Mutating an antibody Fv against a DUF1476 family protein

A tryptophan, the only one in the sequence, lay on a helix of the target, a DUF1476 family protein from Tropicimonas, amid hydrophobic and charged neighbours. All structures and binding effects described here were computed, and none was measured.

Target sequence: MSLNDFNQAAHLERSKMALFKHRQKSIEAKFARDEELEFQVRIRSLRFVASWAALLKGDPENGVDRLVERLIREHMRAPGDDSAIAILQEHLGDLADESLLRRKLDEFLQDARAVVLYDKAG

Starting Fv: VH: EVHLVESGGGLVQPGRSLRLSCAASGFTLEFFSMHWVRQAPGKGLEWVSDIKELSSDTGYADSVKGRFTVSRDNAKNSLYLQMNSLRGEDTAIYYCAKESDLAYPRLAYAMDVWGQGTTVTVSS VL: DIQMTQSPILLSASVGDRVTITCRASQSIGISLNWYQQRTNGSPRLLIYAASRLYSGVPSRFSGSGSGTDFTLTINSLQPDDEADYYCQQQYGRYPPTFGAGTRLEIK

Predicted structure:
């Protein structure tokens, strides 16, 4: 999958999730304080950013799991965006600056929340 | 090198129990959803059970609910299937399989790594 | 549960042929459809995921298509090593994964 195809696919999925998000605001209020839910959302977002980073760098599909393991393990040791950014900076080098990484992490966190809540509601 | 090896199969009488093991190497088993899938002689593949990554959430096929229990031991990097009250219809090759998230953002999951299988025969 | 209906059950073809195997879901599963190959005495092997995405290391003569309820696996220029059983499998949402009954491909 090319970077343009990835971005178009992400846009299409975001459009589907936007429609779902409109209907799920009451569902989100029901689950807003669930720490297990927030952990699942964070872990899912790390999987999304790993897939994006692997595509951007041109990694083979079977290499995504290694980046996922590294991101999750470090998050469990030191929660927060800084650990993910450090790993992604090392992996991507000049392909992404910190500003882009922070925007992508936030974007993927929102996407992950929609996915996790959809799975629990449905 | 990613590897799954099942063990613990054998010949057992109906009503008895067996515990299957699946040892993982080359990846941290806890970080991925893991599945048990079986195949009766001359038949197709049948999903049996899963355990979700980084959680204790489990699922079971209706045919095994209440009789089978999936678990994992993170220190041993191993997956287990405890099979109680075995029946003739449980006779099958049992595979463990690793799930991977292969296609963000399409919510696509697949079983990308499989073990060689271990054979369970339930016979009088 | 989501039922997967696979056809044909048995397919006989020659080296070089183009073959098509179909899979129908009992409800829409979007593109959450995988294809596996299982050779005699072998374990299942992932071929296609997300309906049409070729898994790493799988020859490009394999392809998948479809969305919703109707899916196909196509093998172009059939090779002797393609003799195997083929399974479709859905992994849609949080529902239990289910497999088609399988298609045996024989090379004559």
């Amino acid at each position: 999958m090319s970077l343009n195809d990835f971005n178009q696919a992400a846009h299409l999925e975001r459009s589907k999730m936007a429609l779902f998000k409109h209907r799920q605001k009451s569902i989100e209020a029901k689950f807003a304080r669930d720490e297990e839910l927030e952990f699942q959302v964070r872990i899912r977002s790390l999987r999304f950013v790993a897939s994006w980073a692997a595509l951007l760098k041109g990694d083979p599909e079977n290499g995504v799991d290694r980046l996922v393991e590294r991101l999750i393990r470090e998050h469990m040791r030191a929660p927060g965006d800084d650990s993910a950014i450090a790993i992604l900076q090392e992996h991507l080098g000049d392909l992404a600056d910190e500003s882009l990484l922070r925007r992508k992490l936030d974007e993927f966190l929102q996407d992950a929340r929609a996915v996790v809540l959809y799975d629990k509601a449905g | 090198e990613v590897h799954l090896v099942e063990s613990g199969g054998g010949l057992v009488q109906p009503g008895r129990s067996l515990r299957l093991s699946c040892a993982a190497s080359g990846f941290t088993l806890e970080f991925f959803s893991m599945h048990w899938v079986r195949q009766a002689p001359g038949k197709g593949l049948e999903w049996v059970s899963d355990i979700k990554e980084l959680s204790s959430d489990t699922g079971y096929a209706d045919s095994v609910k209440g009789r089978f229990t999936v678990s994992r031991d993170n220190a041993k990097n191993s997956l287990y299937l405890q099979m109680n009250s075995l029946r003739g219809e449980d006779t099958a090759i049992y595979y463990c399989a690793k799930e991977s998230d292969l296609a963000y953002p399409r919510l696509a999951y697949a079983m990308d790594v499989w073990g060689q299988g271990t054979t369970v025969t339930v016979s009088s | 549960d989501i039922q997967m209906t696979q056809s044909p059950i048995l397919l006989s073809a020659s080296v070089g042929d183009r073959v098509t195997i179909t899979c129908r879901a009992s409800q829409s599963i979007g593109i959450s459809l995988n294809w596996y190959q299982q050779r005699t005495n072998g374990s299942p092997r992932l071929l296609i995921y997300a309906a049409s995405r070729l898994y790493s290391g799988v020859p490009s003569r394999f392809s998948g298509s479809g969305s919703g309820t109707d899916f196909t696996l196509t093998i172009n220029s059939l090779q002797p090593d393609d003799e195997a059983d083929y399974y479709c499998q859905q992994q849609y949402g949080r529902y239990p994964p289910t497999f088609g009954a399988g298609t045996r491909l024989e090379i004559k």

Numbering ran sequentially along each chain, without an antibody scheme. Each candidate was built on the working design, the best so far and initially the starting Fv.

Candidate 1. Aspartate went in place of heavy-chain Glu53 (CDR-H2), which formed salt bridges with target Arg44 and Arg47, and phenylalanine in place of heavy-chain Arg106 (CDR-H3), which grazed target Ala9 and Glu13. The pair appeared to improve predicted binding and was kept. The shorter acid retained only the Arg47 bridge and the phenylalanine found no steady partner, leaving the gain unexplained.

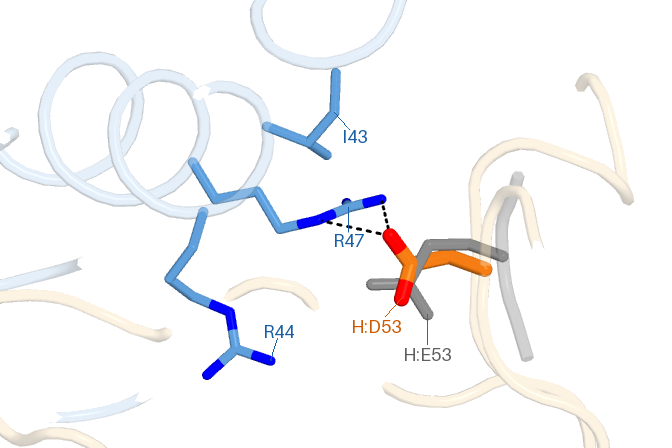
Aspartate in place of heavy-chain Glu53 near target Arg44 and Arg47, with the old side chain gray, the new one orange and target residues blue. Here and below, any dashes link polar atoms that lie close in one sampled model; a bond that most other predictions lack is treated as absent in the text.

Candidate 2. Tyrosine went in place of heavy-chain Phe32 (CDR-H1), which rested against target Asp65 and Glu69, and phenylalanine in place of heavy-chain Pro105 (CDR-H3), which brushed target Leu55. Against the working design, modelled binding was inferior. The tyrosine hydrogen-bonded to Glu69, while the phenylalanine met only target Ala9. Lost packing on target Arg47 and Glu61 may have outweighed these additions.

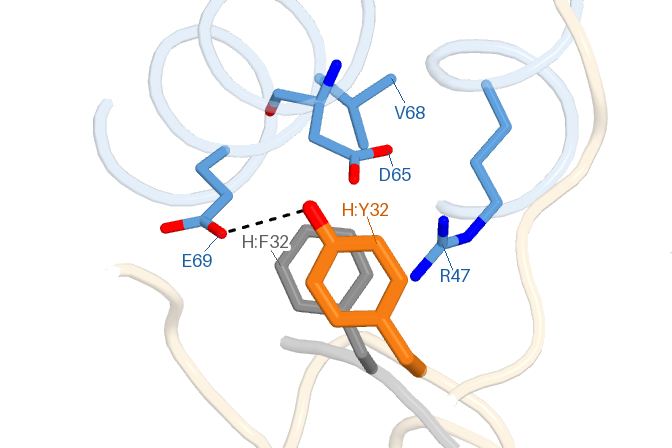
Tyrosine in place of heavy-chain Phe32 near target Asp65 and Glu69.

Candidate 3. In CDR-H3, isoleucine went in place of heavy-chain Leu107, which lay against target Lys16, Phe20 and Phe48, and glycine in place of heavy-chain Tyr109, which skimmed target Arg44. Predicted binding was judged about equivalent, and the working design stood. Neither new residue held a contact, though a new backbone hydrogen bond from heavy-chain Asp101 to target Asp65 perhaps compensated.

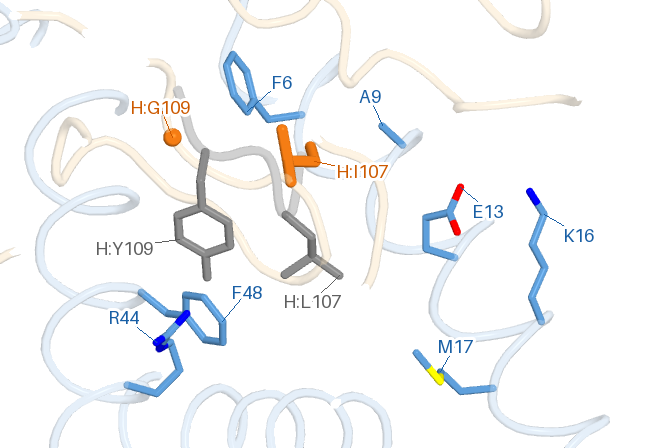
Isoleucine and glycine in place of heavy-chain Leu107 and Tyr109 near target Lys16, Arg44 and Phe48.

Candidate 4. Isoleucine alone went in place of heavy-chain Leu107, the partner of target Lys16, Phe20 and Phe48. With this applied, predicted binding was reduced. The isoleucine merely grazed target Glu13, Met17 and Val115. Candidate 3 had tolerated the same mutation, so its cost seemed to depend on the surrounding loop.

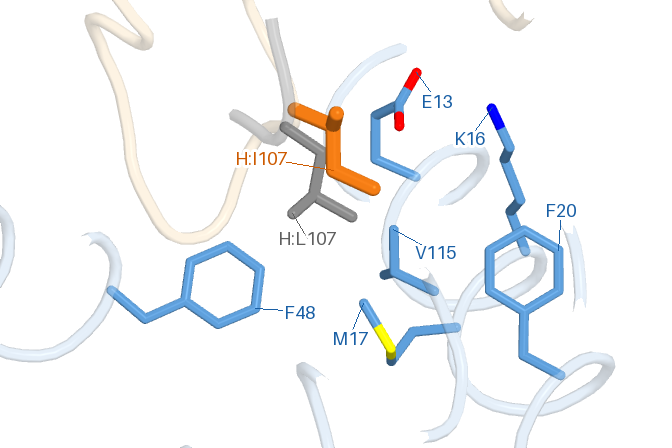
Isoleucine in place of heavy-chain Leu107 near target Lys16, Phe20 and Phe48.

Candidate 5. Glutamate went in place of heavy-chain Ala103, which touched target Phe48 and hydrogen-bonded through its backbone to target Ser51. Leucine went in place of heavy-chain Tyr104, which contacted target Ala10, Trp52 and Phe108. The swap was expected to leave a far weaker binder, and no reliable placement emerged. Adding charge and removing a ring beside this hydrophobic patch could each have been responsible.

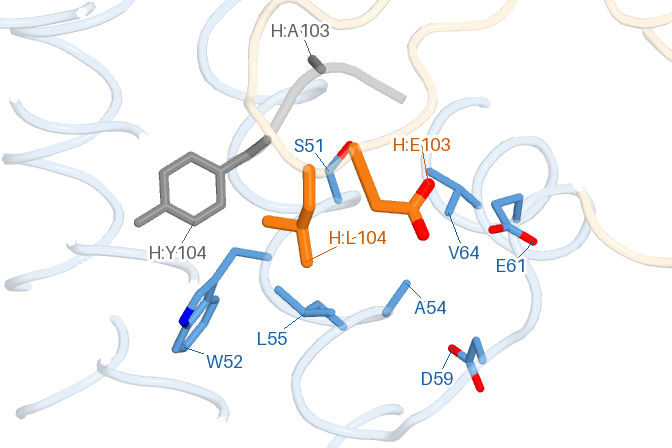
Glutamate and leucine in place of heavy-chain Ala103 and Tyr104, laid onto the earlier pose, near target Ser51, Trp52 and Leu55.

Candidate 6. Asparagine went in place of heavy-chain Leu54 (CDR-H2), which nestled against target Ile43 and Ile72, and serine in place of heavy-chain Phe106, which had no lasting contact. These appeared to impair predicted binding severely, leaving the complex's arrangement uncertain. A polar amide probably suited the two isoleucines poorly, although the serine may have contributed.

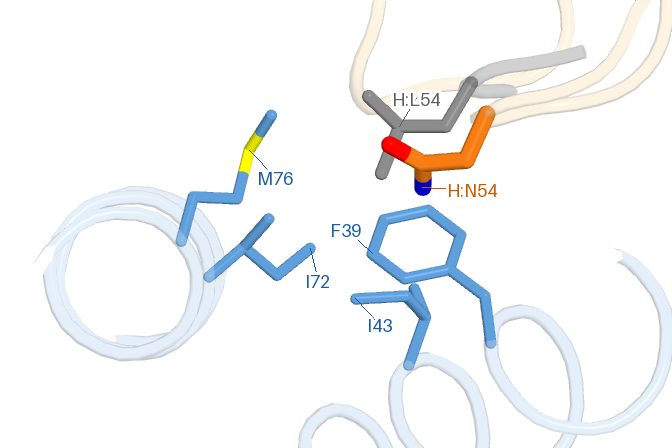
Asparagine in place of heavy-chain Leu54 near target Ile43 and Ile72.

Candidate 7. Threonine went in place of heavy-chain Pro105, which brushed target Leu55, and aspartate in place of light-chain Tyr55 (CDR-L2), which leaned on target Glu61. Compared with the working design, computed binding was inferior. The threonine only grazed target Met1, the aspartate touched nothing steadily, and light-chain Ser56 lost its backbone hydrogen bond to Glu61. An acid beside that glutamate was plausibly repelled.

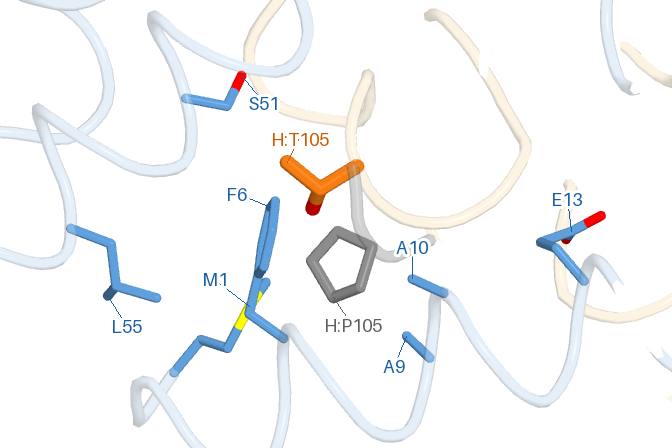
Threonine in place of heavy-chain Pro105 near target Met1 and Leu55.

Candidate 8. Arginine went in place of light-chain Tyr95 (CDR-L3), which had no steady target contact. Predicted binding was judged better, and this became the working design. The arginine also lacked a partner, so its effect was presumably indirect. New hydrogen bonds joined heavy-chain Leu54 to target Gln40, heavy-chain Tyr104 to target Asp111, and light-chain Tyr92 to target Lys16.

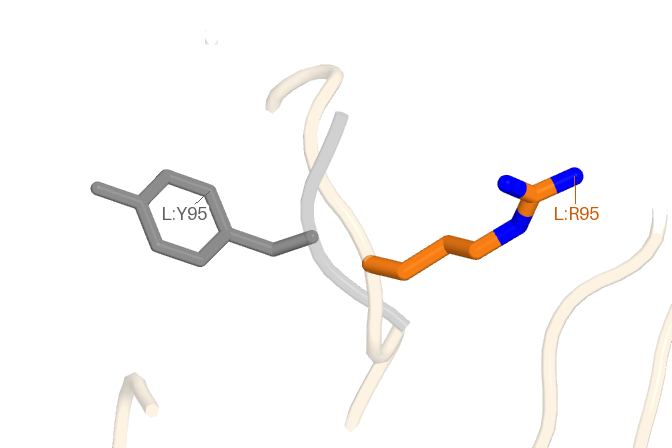
Arginine in place of light-chain Tyr95, with no target residue close enough to draw.

Candidate 9. Proline went in place of heavy-chain Phe32, which rested on target Asp65 and Glu69, and phenylalanine in place of heavy-chain Ser100 (CDR-H3), which hydrogen-bonded to Asp65. With both applied, modelled binding was reduced. The proline scarcely reached target Arg47, and the phenylalanine met target Glu61. Giving up both contacts with Asp65 was a likely cost.

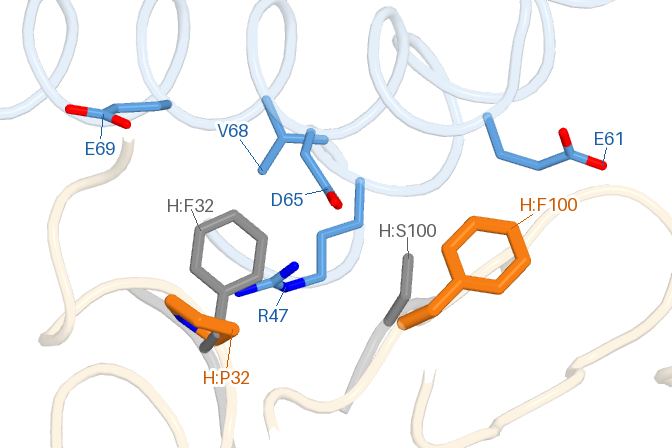
Proline and phenylalanine in place of heavy-chain Phe32 and Ser100 near target Glu61, Asp65 and Glu69.

Candidate 10. Proline again went in place of heavy-chain Phe32, the partner of target Asp65 and Glu69, now with lysine in place of light-chain Arg53 (CDR-L2), which skimmed target Met1. The swap was predicted to leave a weaker binder. The lysine gained a salt bridge with target Asp5, but as in candidate 9, the ring's contacts vanished, along with packing on target Phe39 and Met76. Proline was the common suspect.

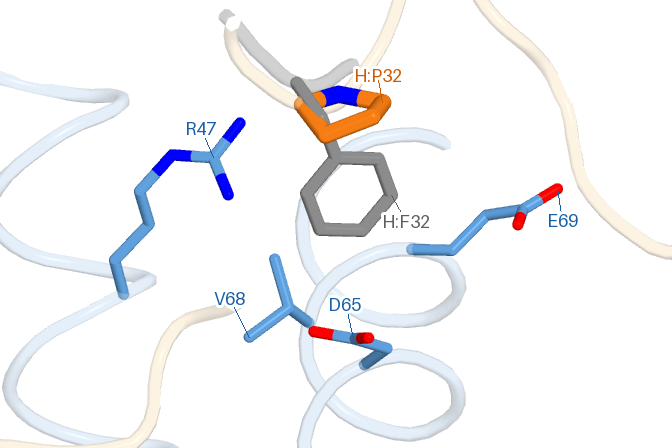
Proline in place of heavy-chain Phe32 near target Arg47, Asp65 and Glu69.

Candidate 11. Phenylalanine went in place of heavy-chain Pro105, which now grazed target Glu13, and arginine in place of light-chain Tyr55, which leaned on target Glu61. The pair appeared to improve predicted binding and was carried forward. The ring settled among target Ala10, Arg14, Ser51, Trp52, Leu55 and Phe108, and the arginine formed a salt bridge with Glu61. Hydrophobic burial and charge pairing may both have helped. In candidate 2 the same ring had missed this pocket, suggesting that its fit depended on other residues.

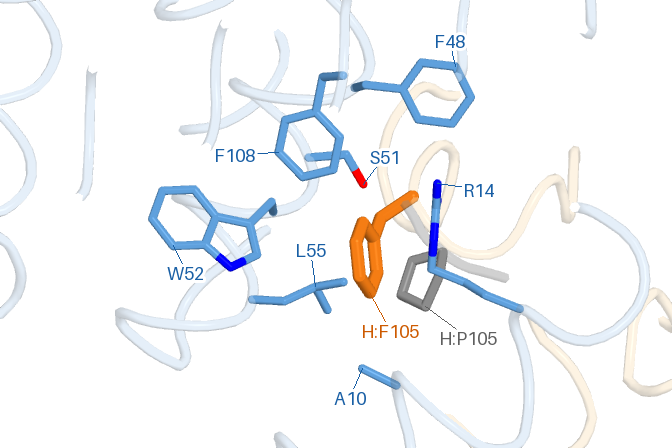
Phenylalanine in place of heavy-chain Pro105 near target Trp52, Leu55 and Phe108.

Candidate 12. Tryptophan went in place of heavy-chain Ser55 (CDR-H2), which brushed target Gln40, and lysine in place of heavy-chain Phe105, which filled the pocket at target Trp52. Against the working design, modelled binding was far inferior. The binder shifted, with the tryptophan on target Glu36, Phe39 and Gln40 and the lysine bridging to target Glu107 and Asp111. Those salt bridges probably could not replace a buried ring, though the bulky tryptophan may also have hurt.

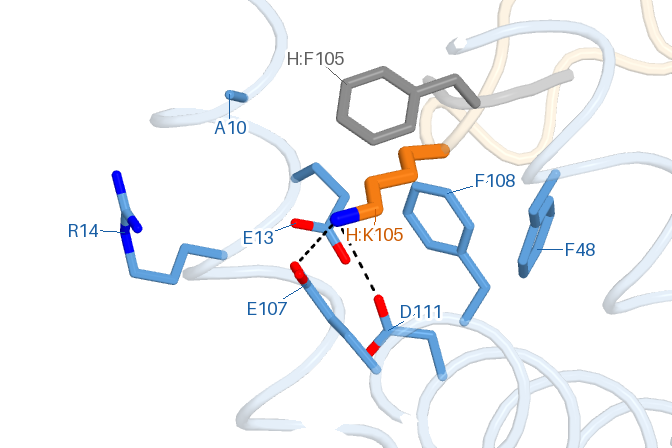
Lysine in place of heavy-chain Phe105 near target Glu107, Phe108 and Asp111.

Candidate 13. Tyrosine went in place of heavy-chain Phe32, which touched target Asp65, Val68 and Glu69. Threonine went in place of heavy-chain Asp101, which paired with target Arg47 but sat near the like-charged Asp65. Isoleucine went in place of heavy-chain Leu102, which contacted target Pro60, Glu61 and Val64. Predicted binding was judged better, and all three were kept. The tyrosine hydrogen-bonded to Asp65 and Glu69, the threonine hydrogen-bonded to Asp65, and the isoleucine reached target Ser51 and Leu55. Offering hydroxyls to these acids while removing a repulsion was a plausible explanation, though no mutation was isolated.

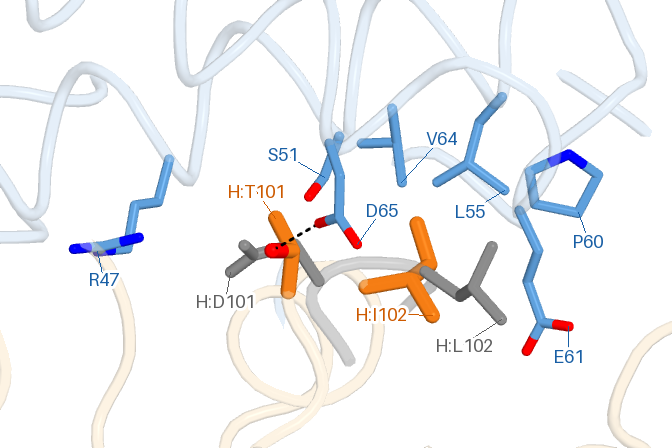
Threonine and isoleucine in place of heavy-chain Asp101 and Leu102 near target Leu55, Val64 and Asp65.

Candidate 14. Tyrosine went in place of heavy-chain Phe27 (CDR-H1), which skimmed target Glu69, and serine in place of heavy-chain Asp53, which formed a salt bridge with target Arg47. With these applied, computed binding was roughly maintained, and neither was adopted. The tyrosine stayed peripheral, and the serine's hydrogen bond to Arg47 apparently sufficed. Light-chain Arg55 lost its hold on target Glu61 without evident cost.

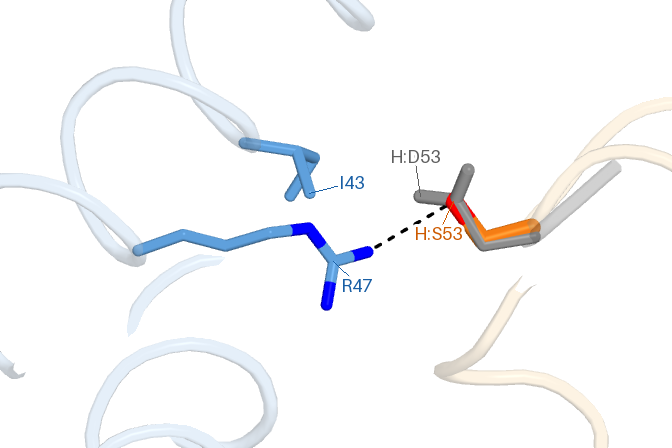
Serine in place of heavy-chain Asp53 near target Ile43 and Arg47.

Candidate 15. Leucine went in place of heavy-chain Ile102, which touched target Ser51, Leu55, Pro60 and Glu61, and proline in place of heavy-chain Phe105, which occupied the pocket at target Trp52. Restoring these starting residues was expected to leave a far weaker binder. The leucine made only a backbone hydrogen bond to Ser51, and the proline reached just target Ala9 and Ala10. As in candidate 12, vacating the pocket was a likely cause.

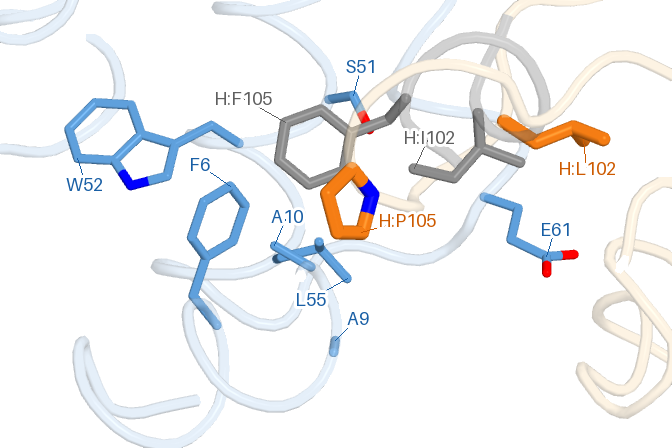
Leucine and proline in place of heavy-chain Ile102 and Phe105 near target Ala10, Trp52 and Leu55.

Candidate 16. Glutamate went in place of heavy-chain Leu107, which lay against target Lys16, Met17 and Phe20. It appeared to have little effect on predicted binding and was not adopted. The glutamate rested against target Arg14 and Lys16, whose positive charges perhaps made an acid tolerable.

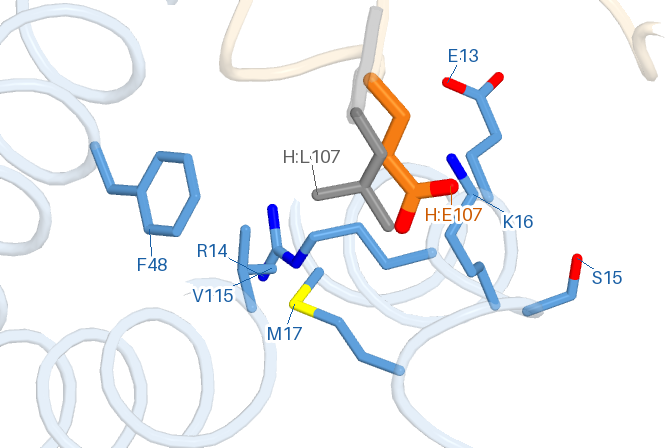
Glutamate in place of heavy-chain Leu107 near target Arg14, Lys16 and Met17.

Candidate 13 was the best overall, with a confidently modelled interface and far better predicted binding than the start. It carried heavy-chain Tyr32, Asp53, Thr101, Ile102, Phe105 and Phe106, plus light-chain Arg55 and Arg95.

Final Fv: VH: EVHLVESGGGLVQPGRSLRLSCAASGFTLEFYSMHWVRQAPGKGLEWVSDIKDLSSDTGYADSVKGRFTVSRDNAKNSLYLQMNSLRGEDTAIYYCAKESTIAYFFLAYAMDVWGQGTTVTVSS VL: DIQMTQSPILLSASVGDRVTITCRASQSIGISLNWYQQRTNGSPRLLIYAASRLRSGVPSRFSGSGSGTDFTLTINSLQPDDEADYYCQQQYGRRPPTFGAGTRLEIK

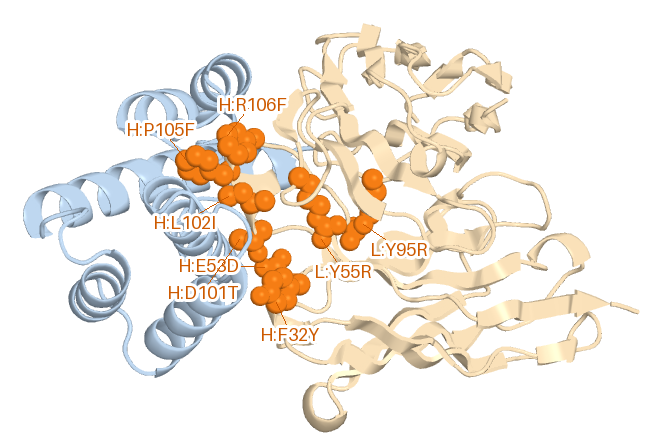
The final complex, with the target pale blue, the binder pale orange and side chains differing from the start as orange spheres.

The predictions favored an aromatic ring at heavy-chain 105, seated among target Phe48, Trp52, Leu55 and Phe108, with hydrophobic support from heavy-chain 102. They also favored keeping heavy-chain Leu54 against target Phe39 and Ile43. Target Asp65 and Glu69 suited hydroxyl donors at heavy-chain 32 and 101, target Glu61 suited arginine at light-chain 55, and target Arg47 accepted aspartate or serine at heavy-chain 53. Light-chain Arg95 helped without touching the target.

The changes to avoid, mostly inferred from paired mutations, were proline at heavy-chain 32, an acid at light-chain 55, a polar residue at heavy-chain 54, glutamate with leucine at heavy-chain 103 and 104, and loss of the ring at heavy-chain 105 once it had found its pocket.